User: The target is an HPP family protein from Alteromonadaceae.

Target sequence: MTMQFVKDIMTTEVKYLTTDSNLLDAHNLTRDSGIRHIPILDADTLCYKGLLSQKAMVAKVFSIVSTYGTASLERREKKVLLTEVMSTDNPTASANDDLKVAAEHFINKRFGSLPVLDDENKLIGIISSSDFVSLALDFLLAQDKLA

Starting binder: MDLIDEFLEIIKEFVSEKTLKNIKKYIRRIMSKSDKKEARIEFDRLESILEVFLGEDLSVEAYRILAKMKKKLQ

A model of the two together, with the target as the first chain:
């Protein structure tokens, strides 16, 4: 009964990068943490600016690699600002959004992560399909105990 | 269909058509090198990049195909 809203299941310790960050920073974050969709915040205000997707990172990395090879990849990634490759029109959510509506964003797998913003456009959480898988597992385990 | 085309067919739903062409071009460059030691080093780097960005999307068959390509560089 308490799981009706995005805030009930969202991840609140969100990893992000900023508008001062470059593609090497994103490459390293993906390698080190496995996250595939990275919120990008304004370096000064920390307001949400956009989302860097796995597809955008792969596209840019292989554009570089196919032209220059892998030996210079890190040096060239340092010259690519995240604002050059991020999307600014990806959907976002609010903490009090209906969880059922948020779940519909993930059914067709078009969105890997849904940043959660407050009224001041600050990043307060992120929700992904894995949060819904965890919720479903918790439900199934609870049913087994009642059976 | 050769090994490169088999691999590209598996990953085509995860990347754009332009990215797919870039991946194909780079793999072909690696596989055509006469210096097989250099080619193996570059293939290892390619595998590392693919694992970082596509590792959770790649099937066991995709990894098997990569292994077959790498074996041709020994």

All structures and binding outcomes here are computer predictions, not measurements.

What does Val52Thr, in the binder's third helix, do?

Advisor: It comes out far ahead in the prediction and becomes the reference. The starting binder has no reliable placement, whereas this variant docks with Thr52 against target Thr30 and Arg31. Threonine keeps valine's branched shape but adds a hydroxyl, which may suit these polar neighbors.

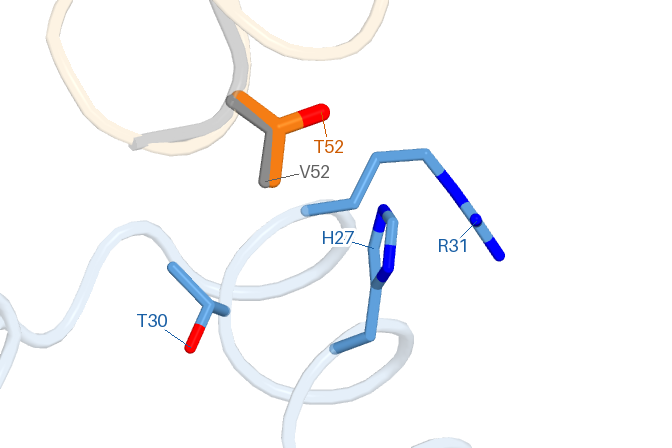
Val52Thr beside target His27, Thr30 and Arg31, with the old side chain gray, the new one orange and the target's residues blue. These views use one predicted model apiece and draw its polar contacts as dashes; the text counts only contacts that most of the models share.

User: What about Glu42Asp with Phe53Tyr, in the same helix?

Advisor: Predicted binding is much weaker, with no dependable pose. In the reference, Glu42 hydrogen-bonds to target Thr70, and Phe53 nestles among target His27, Thr30, Met57, Val58 and Val61. A shorter acid may not reach, and tyrosine's hydroxyl may fit poorly in that largely nonpolar pocket. Either could be responsible.

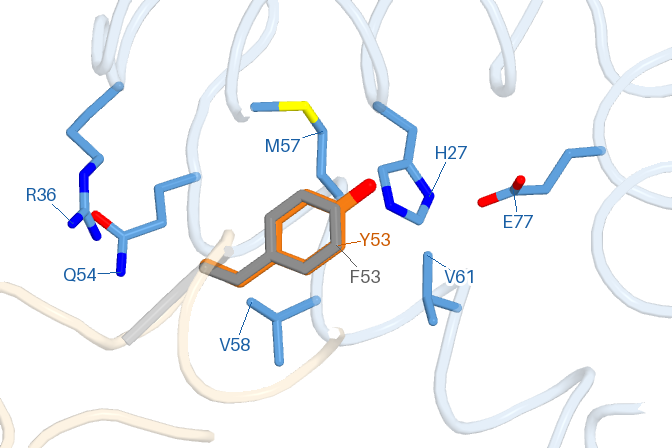
Phe53Tyr, with target residues including His27, Met57, Val58 and Val61.

User: And Arg45Glu with Ile49Trp, also on helix 3?

Advisor: This variant falls far behind in the prediction and cannot be placed with confidence. Arg45 normally rests on target Thr70, and Ile49 on target Phe62 and Leu73. The pair reverses a charge and puts a bulky ring into a hydrophobic contact, so the effects cannot be separated.

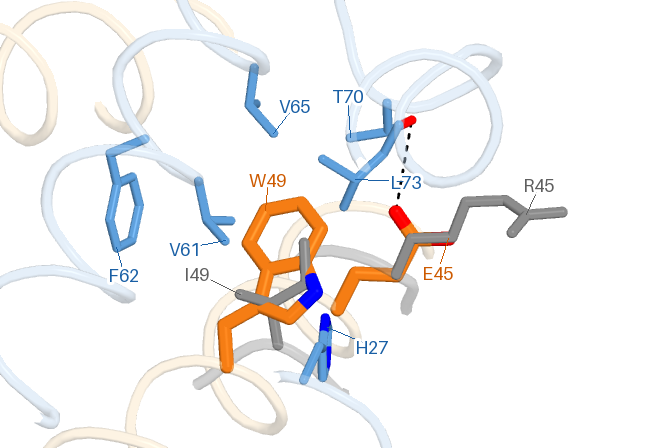
Ile49Trp and Arg45Glu near target Phe62, Thr70 and Leu73.

User: How does Glu42Ala with Arg45Phe fare?

Advisor: It is expected to be a much weaker binder, again with an uncertain pose. Both original residues meet Thr70 in a target loop. Neither new side chain can hydrogen-bond, which may leave that threonine without a polar partner.

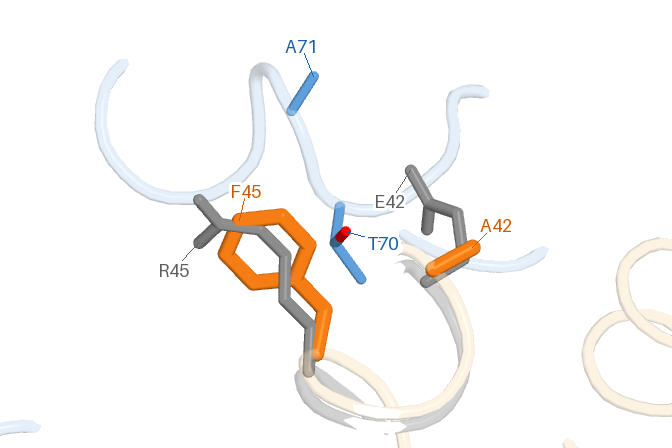
Arg45Phe and Glu42Ala, laid onto the reference's pose, near target Thr70 and Ala71.

User: Next is Thr19Ser in helix 2, with Leu46Val in helix 3.

Advisor: Predicted binding is stronger, and both edits enter the reference. Thr19 leans on target Val58 and Ala59, while Ser19 instead hydrogen-bonds to the backbone of Ala59. Val46 keeps leucine's contact with target Phe62, and the binder's Val15 now reaches target Val58. The smaller side chains may let the binder settle closer, though neither edit is isolated.

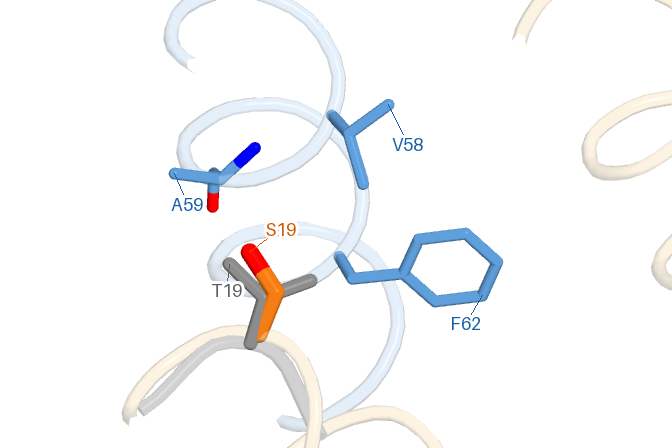
Thr19Ser beside target Val58, Ala59 and Phe62.

User: What happens with Ser19Thr and Thr52Val together?

Advisor: That pair comes out far behind in the prediction. Thr19 touches target Ala59 without the hydrogen bond, and binder Val15 loses target Val58. Val52 still meets target Thr30 and Arg31, so any cost there may reflect polarity. Of the accepted edits only Val46 remains, and it appears insufficient alone.

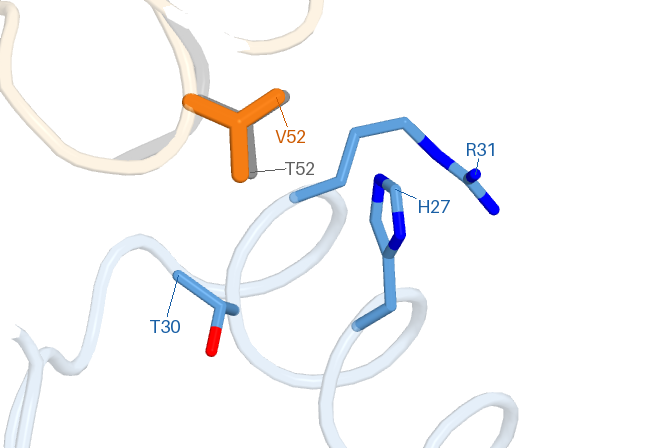
Thr52Val beside target His27, Thr30 and Arg31.

User: How about Leu50Phe with Leu54Arg, both in helix 3?

Advisor: Expected binding is much weaker, and the docking becomes unreliable. Leu50 lies against target Phe62, while Leu54 only grazes target Arg36 and Gln54. The larger ring could crowd Phe62, or the new arginine could repel Arg36. This variant cannot distinguish the two.

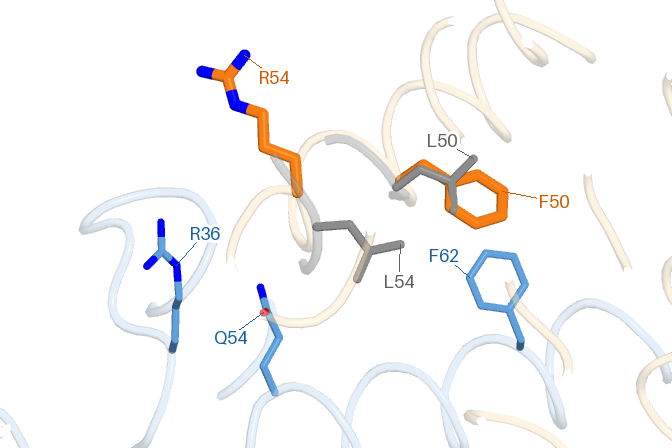
Leu50Phe and Leu54Arg near target Arg36, Gln54 and Phe62.

User: What does Gln74Asn do at the binder's C-terminus?

Advisor: The prediction is essentially unchanged, so the reference keeps Gln74. Neither amide makes a lasting contact with the target, which probably explains why side-chain length matters so little here.

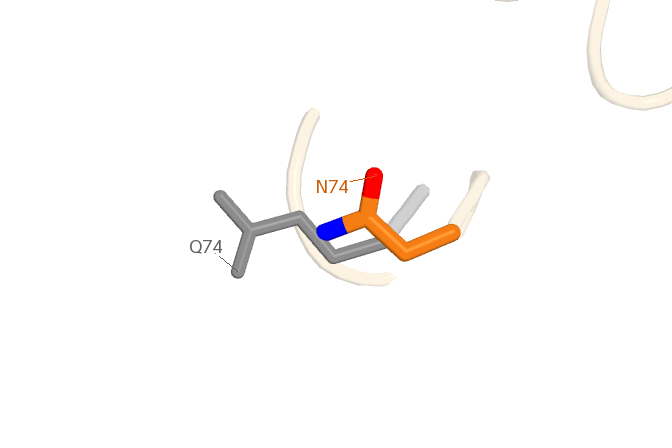
Gln74Asn, with no target residue close enough to draw.

User: And Ile23Val in helix 2, with Arg45Met?

Advisor: The variant is expected to bind much more weakly. Val23 still touches target Phe62 and Met45 still touches target Thr70, so the contacts offer no clear explanation. Valine has less hydrophobic surface and methionine lacks arginine's charge, and either might matter.

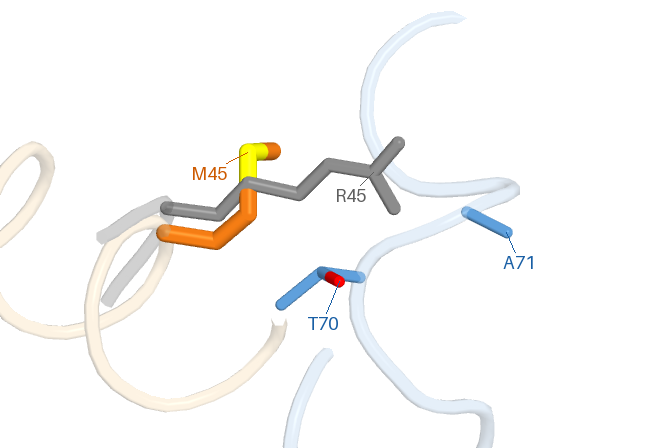
Arg45Met near target Thr70 and Ala71.

User: What about Phe14Tyr in helix 1, with Leu54Lys?

Advisor: It lands far behind in the prediction, and the binder shifts position. Phe14's backbone-mediated hydrogen bond with target Gln54 gives way to Tyr14 resting on target Lys55. Lys54, like leucine, only brushes target Arg36 and Gln54, but brings a positive charge near that arginine.

Binder Phe7, Ile23 and Glu42 gain packing against target Phe62, Ser66 and Thr70, respectively. However, Ser19 loses its hydrogen bond, Val15 leaves target Val58, and binder Asn22 leaves target Phe62. The new contacts apparently do not compensate.

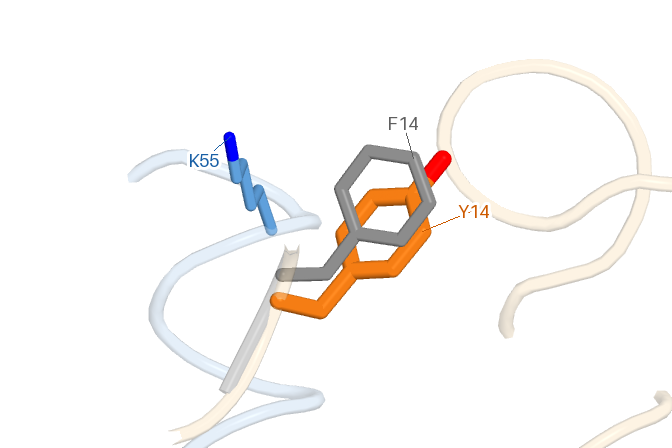
Phe14Tyr beside target Lys55, with the old binder laid onto the new pose.

User: How does Arg45Ser with Leu54Trp compare?

Advisor: Predicted binding is far weaker, despite added contacts. Ser45 and Glu42 both hydrogen-bond to target Thr70, and Trp54 packs against target Gln54 and Val58. Meanwhile, Val15 loses target Val58, and Ser19 and Asn22 lose their hydrogen bonds to target Ala59 and Ser66. Gains along helix 3 may come at the expense of helix 2.

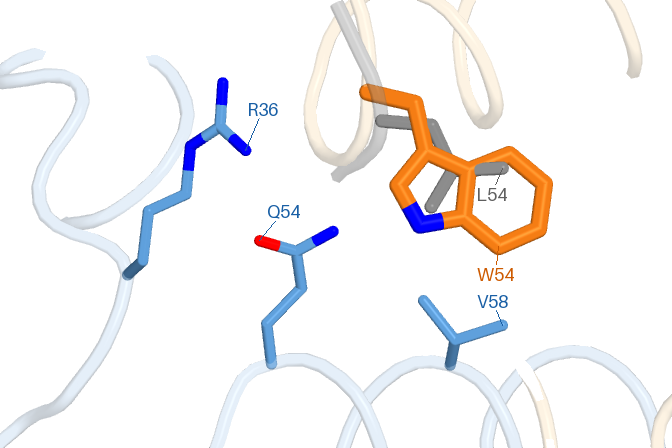
Leu54Trp among target Arg36, Gln54 and Val58.

User: And Arg45Ile with Ile49Phe?

Advisor: This is expected to be a much weaker binder, with no trustworthy placement. Ile49 fits against target Val61, Phe62 and Leu73, where a rigid ring may be too large. Ile45 also removes the long, charged side chain beside target Thr70, so the cause remains open.

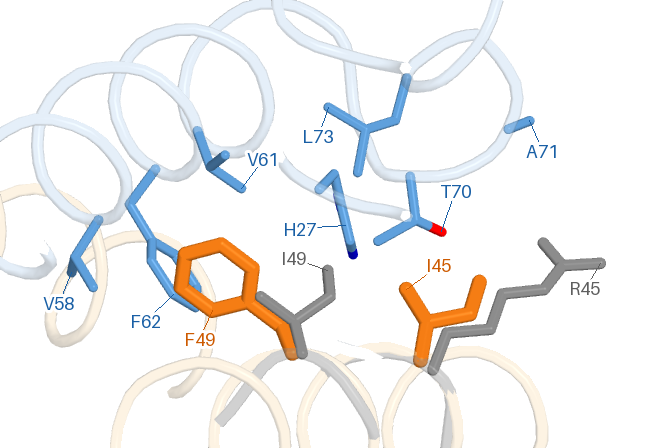
Ile49Phe and Arg45Ile, laid onto the reference's pose, near target Val61, Phe62, Thr70 and Leu73.

User: What does Glu13Gln do in helix 1?

Advisor: It comes out about level in the prediction and is not kept. Both residues only skim target Lys55, so the negative charge seems to contribute little.

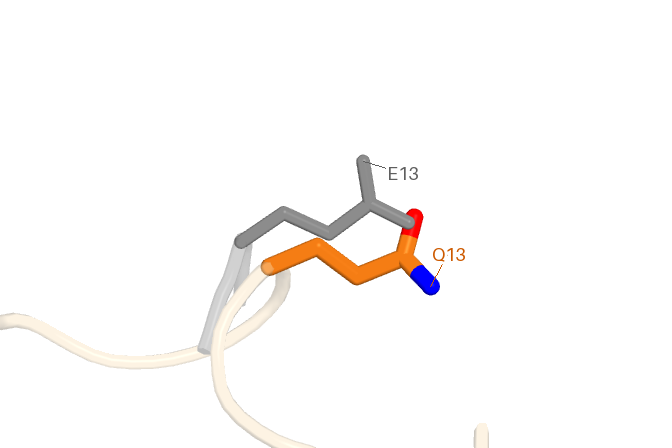
Glu13Gln, with no target residue near enough to show.

User: How about Ile23Val with Arg29Pro, both in helix 2?

Advisor: Predicted binding becomes much weaker. Val23 stays on target Phe62, but Pro29 loses the hydrogen bond that Arg29 makes to the backbone of target Ser66. Proline also tends to disrupt helices. Still, Ile23Val appears in an earlier unfavorable pair and may share the blame.

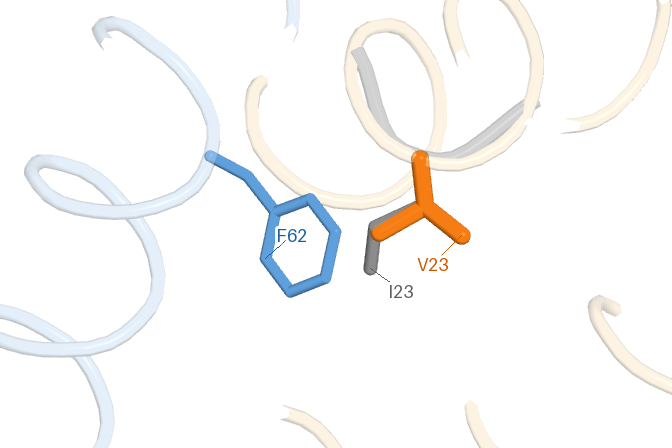
Ile23Val beside target Phe62.

User: What about Val15Tyr, in the loop after helix 1, with Lys25Leu in helix 2?

Advisor: The prediction puts it far behind. Tyr15 keeps the contact with target Val58, and both it and binder Asp57 gain hydrogen bonds to target Gln54. Leu25 loses lysine's faint touch on target Ser66, and Ser19 now merely rests on target Ala59 without hydrogen-bonding. The larger ring may displace the start of helix 2, although the edits are not separated.

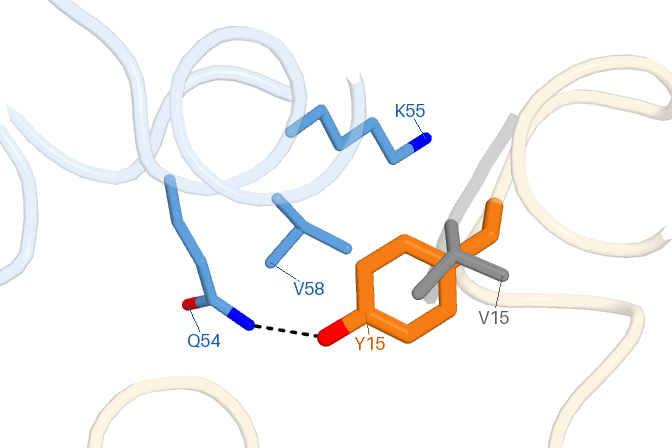
Val15Tyr near target Gln54, Lys55 and Val58.

User: What happens with Leu50Phe alone?

Advisor: Expected binding is about the same, so Leu50 stays. Either hydrophobic side chain packs against target Phe62. This suggests that the earlier loss with Leu50Phe and Leu54Arg comes from the arginine, or from the combination.

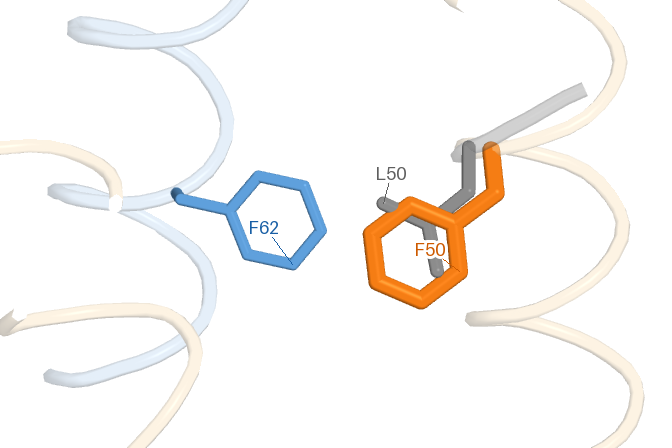
Leu50Phe beside target Phe62.

User: And Asn22Asp in helix 2, with Gln74Asn?

Advisor: This variant comes out ahead in the prediction, and both edits are kept. Asn74 remains clear of the target and makes no real difference alone, so Asp22 probably supplies the gain. Like asparagine, it touches target Phe62 and Ser66 and hydrogen-bonds to Ser66. A charged carboxylate may accept that bond more strongly, though the contacts themselves are unchanged.

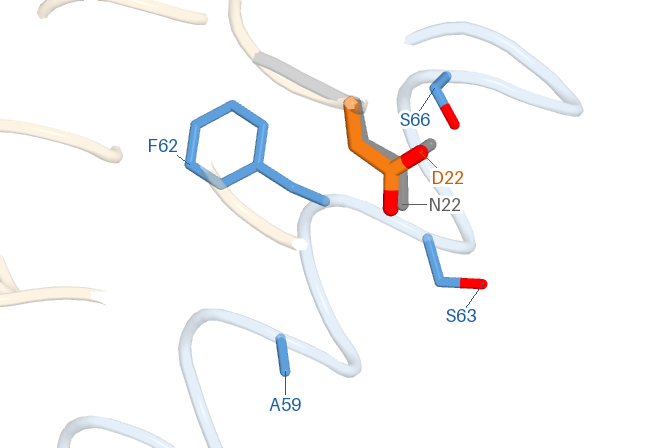
Asn22Asp among target Ala59, Phe62, Ser63 and Ser66.

User: Which design is best overall?

Advisor: That last variant, which carries Thr19Ser, Asn22Asp, Leu46Val, Val52Thr and Gln74Asn. It is expected to be a much stronger binder than the start, and its interface is modelled with confidence.

Final binder: MDLIDEFLEIIKEFVSEKSLKDIKKYIRRIMSKSDKKEARIEFDRVESILETFLGEDLSVEAYRILAKMKKKLN

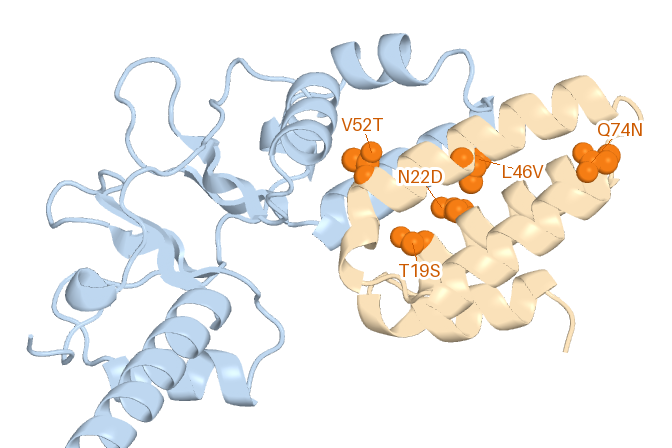
The whole final complex, with the target pale blue, the binder pale orange and side chains that differ from the start as orange spheres.

User: What does this target want from a binder?

Advisor: The predictions favor a hydrophobic core with polar edges. Binder Ile23, Val46, Ile49 and Leu50 gather around target Phe62, with phenylalanine also tolerated at 50. Binder Phe53 sits among target His27, Thr30, Met57, Val58 and Val61, Val15 covers target Val58, and Tyr26 lies along target Val65, Ser66, Gly69 and Thr70.

At the edges, they favor threonine at binder position 52, facing target Thr30 and Arg31, and aspartate at 22, joining binder Arg29 in hydrogen-bonding to target Ser66. Binder Glu42 and Arg45 hydrogen-bond to target Thr70, while Glu56 and Asp57 form salt bridges with target Arg36. Serine at 19 is favored together with Val46, although its hydrogen bond is not among the final design's contacts.

The predictions disfavor variants with aromatic rings at binder positions 15 or 49, tyrosine at 14 or 53, a positive or bulky residue at 54, proline at 29, a shortened side chain at 23 or 42, or a replacement for Arg45. All of these come from paired edits, so each is a caution rather than an isolated effect. Above all, the predictions favor keeping helices 2 and 3 seated together over adding contacts in one spot.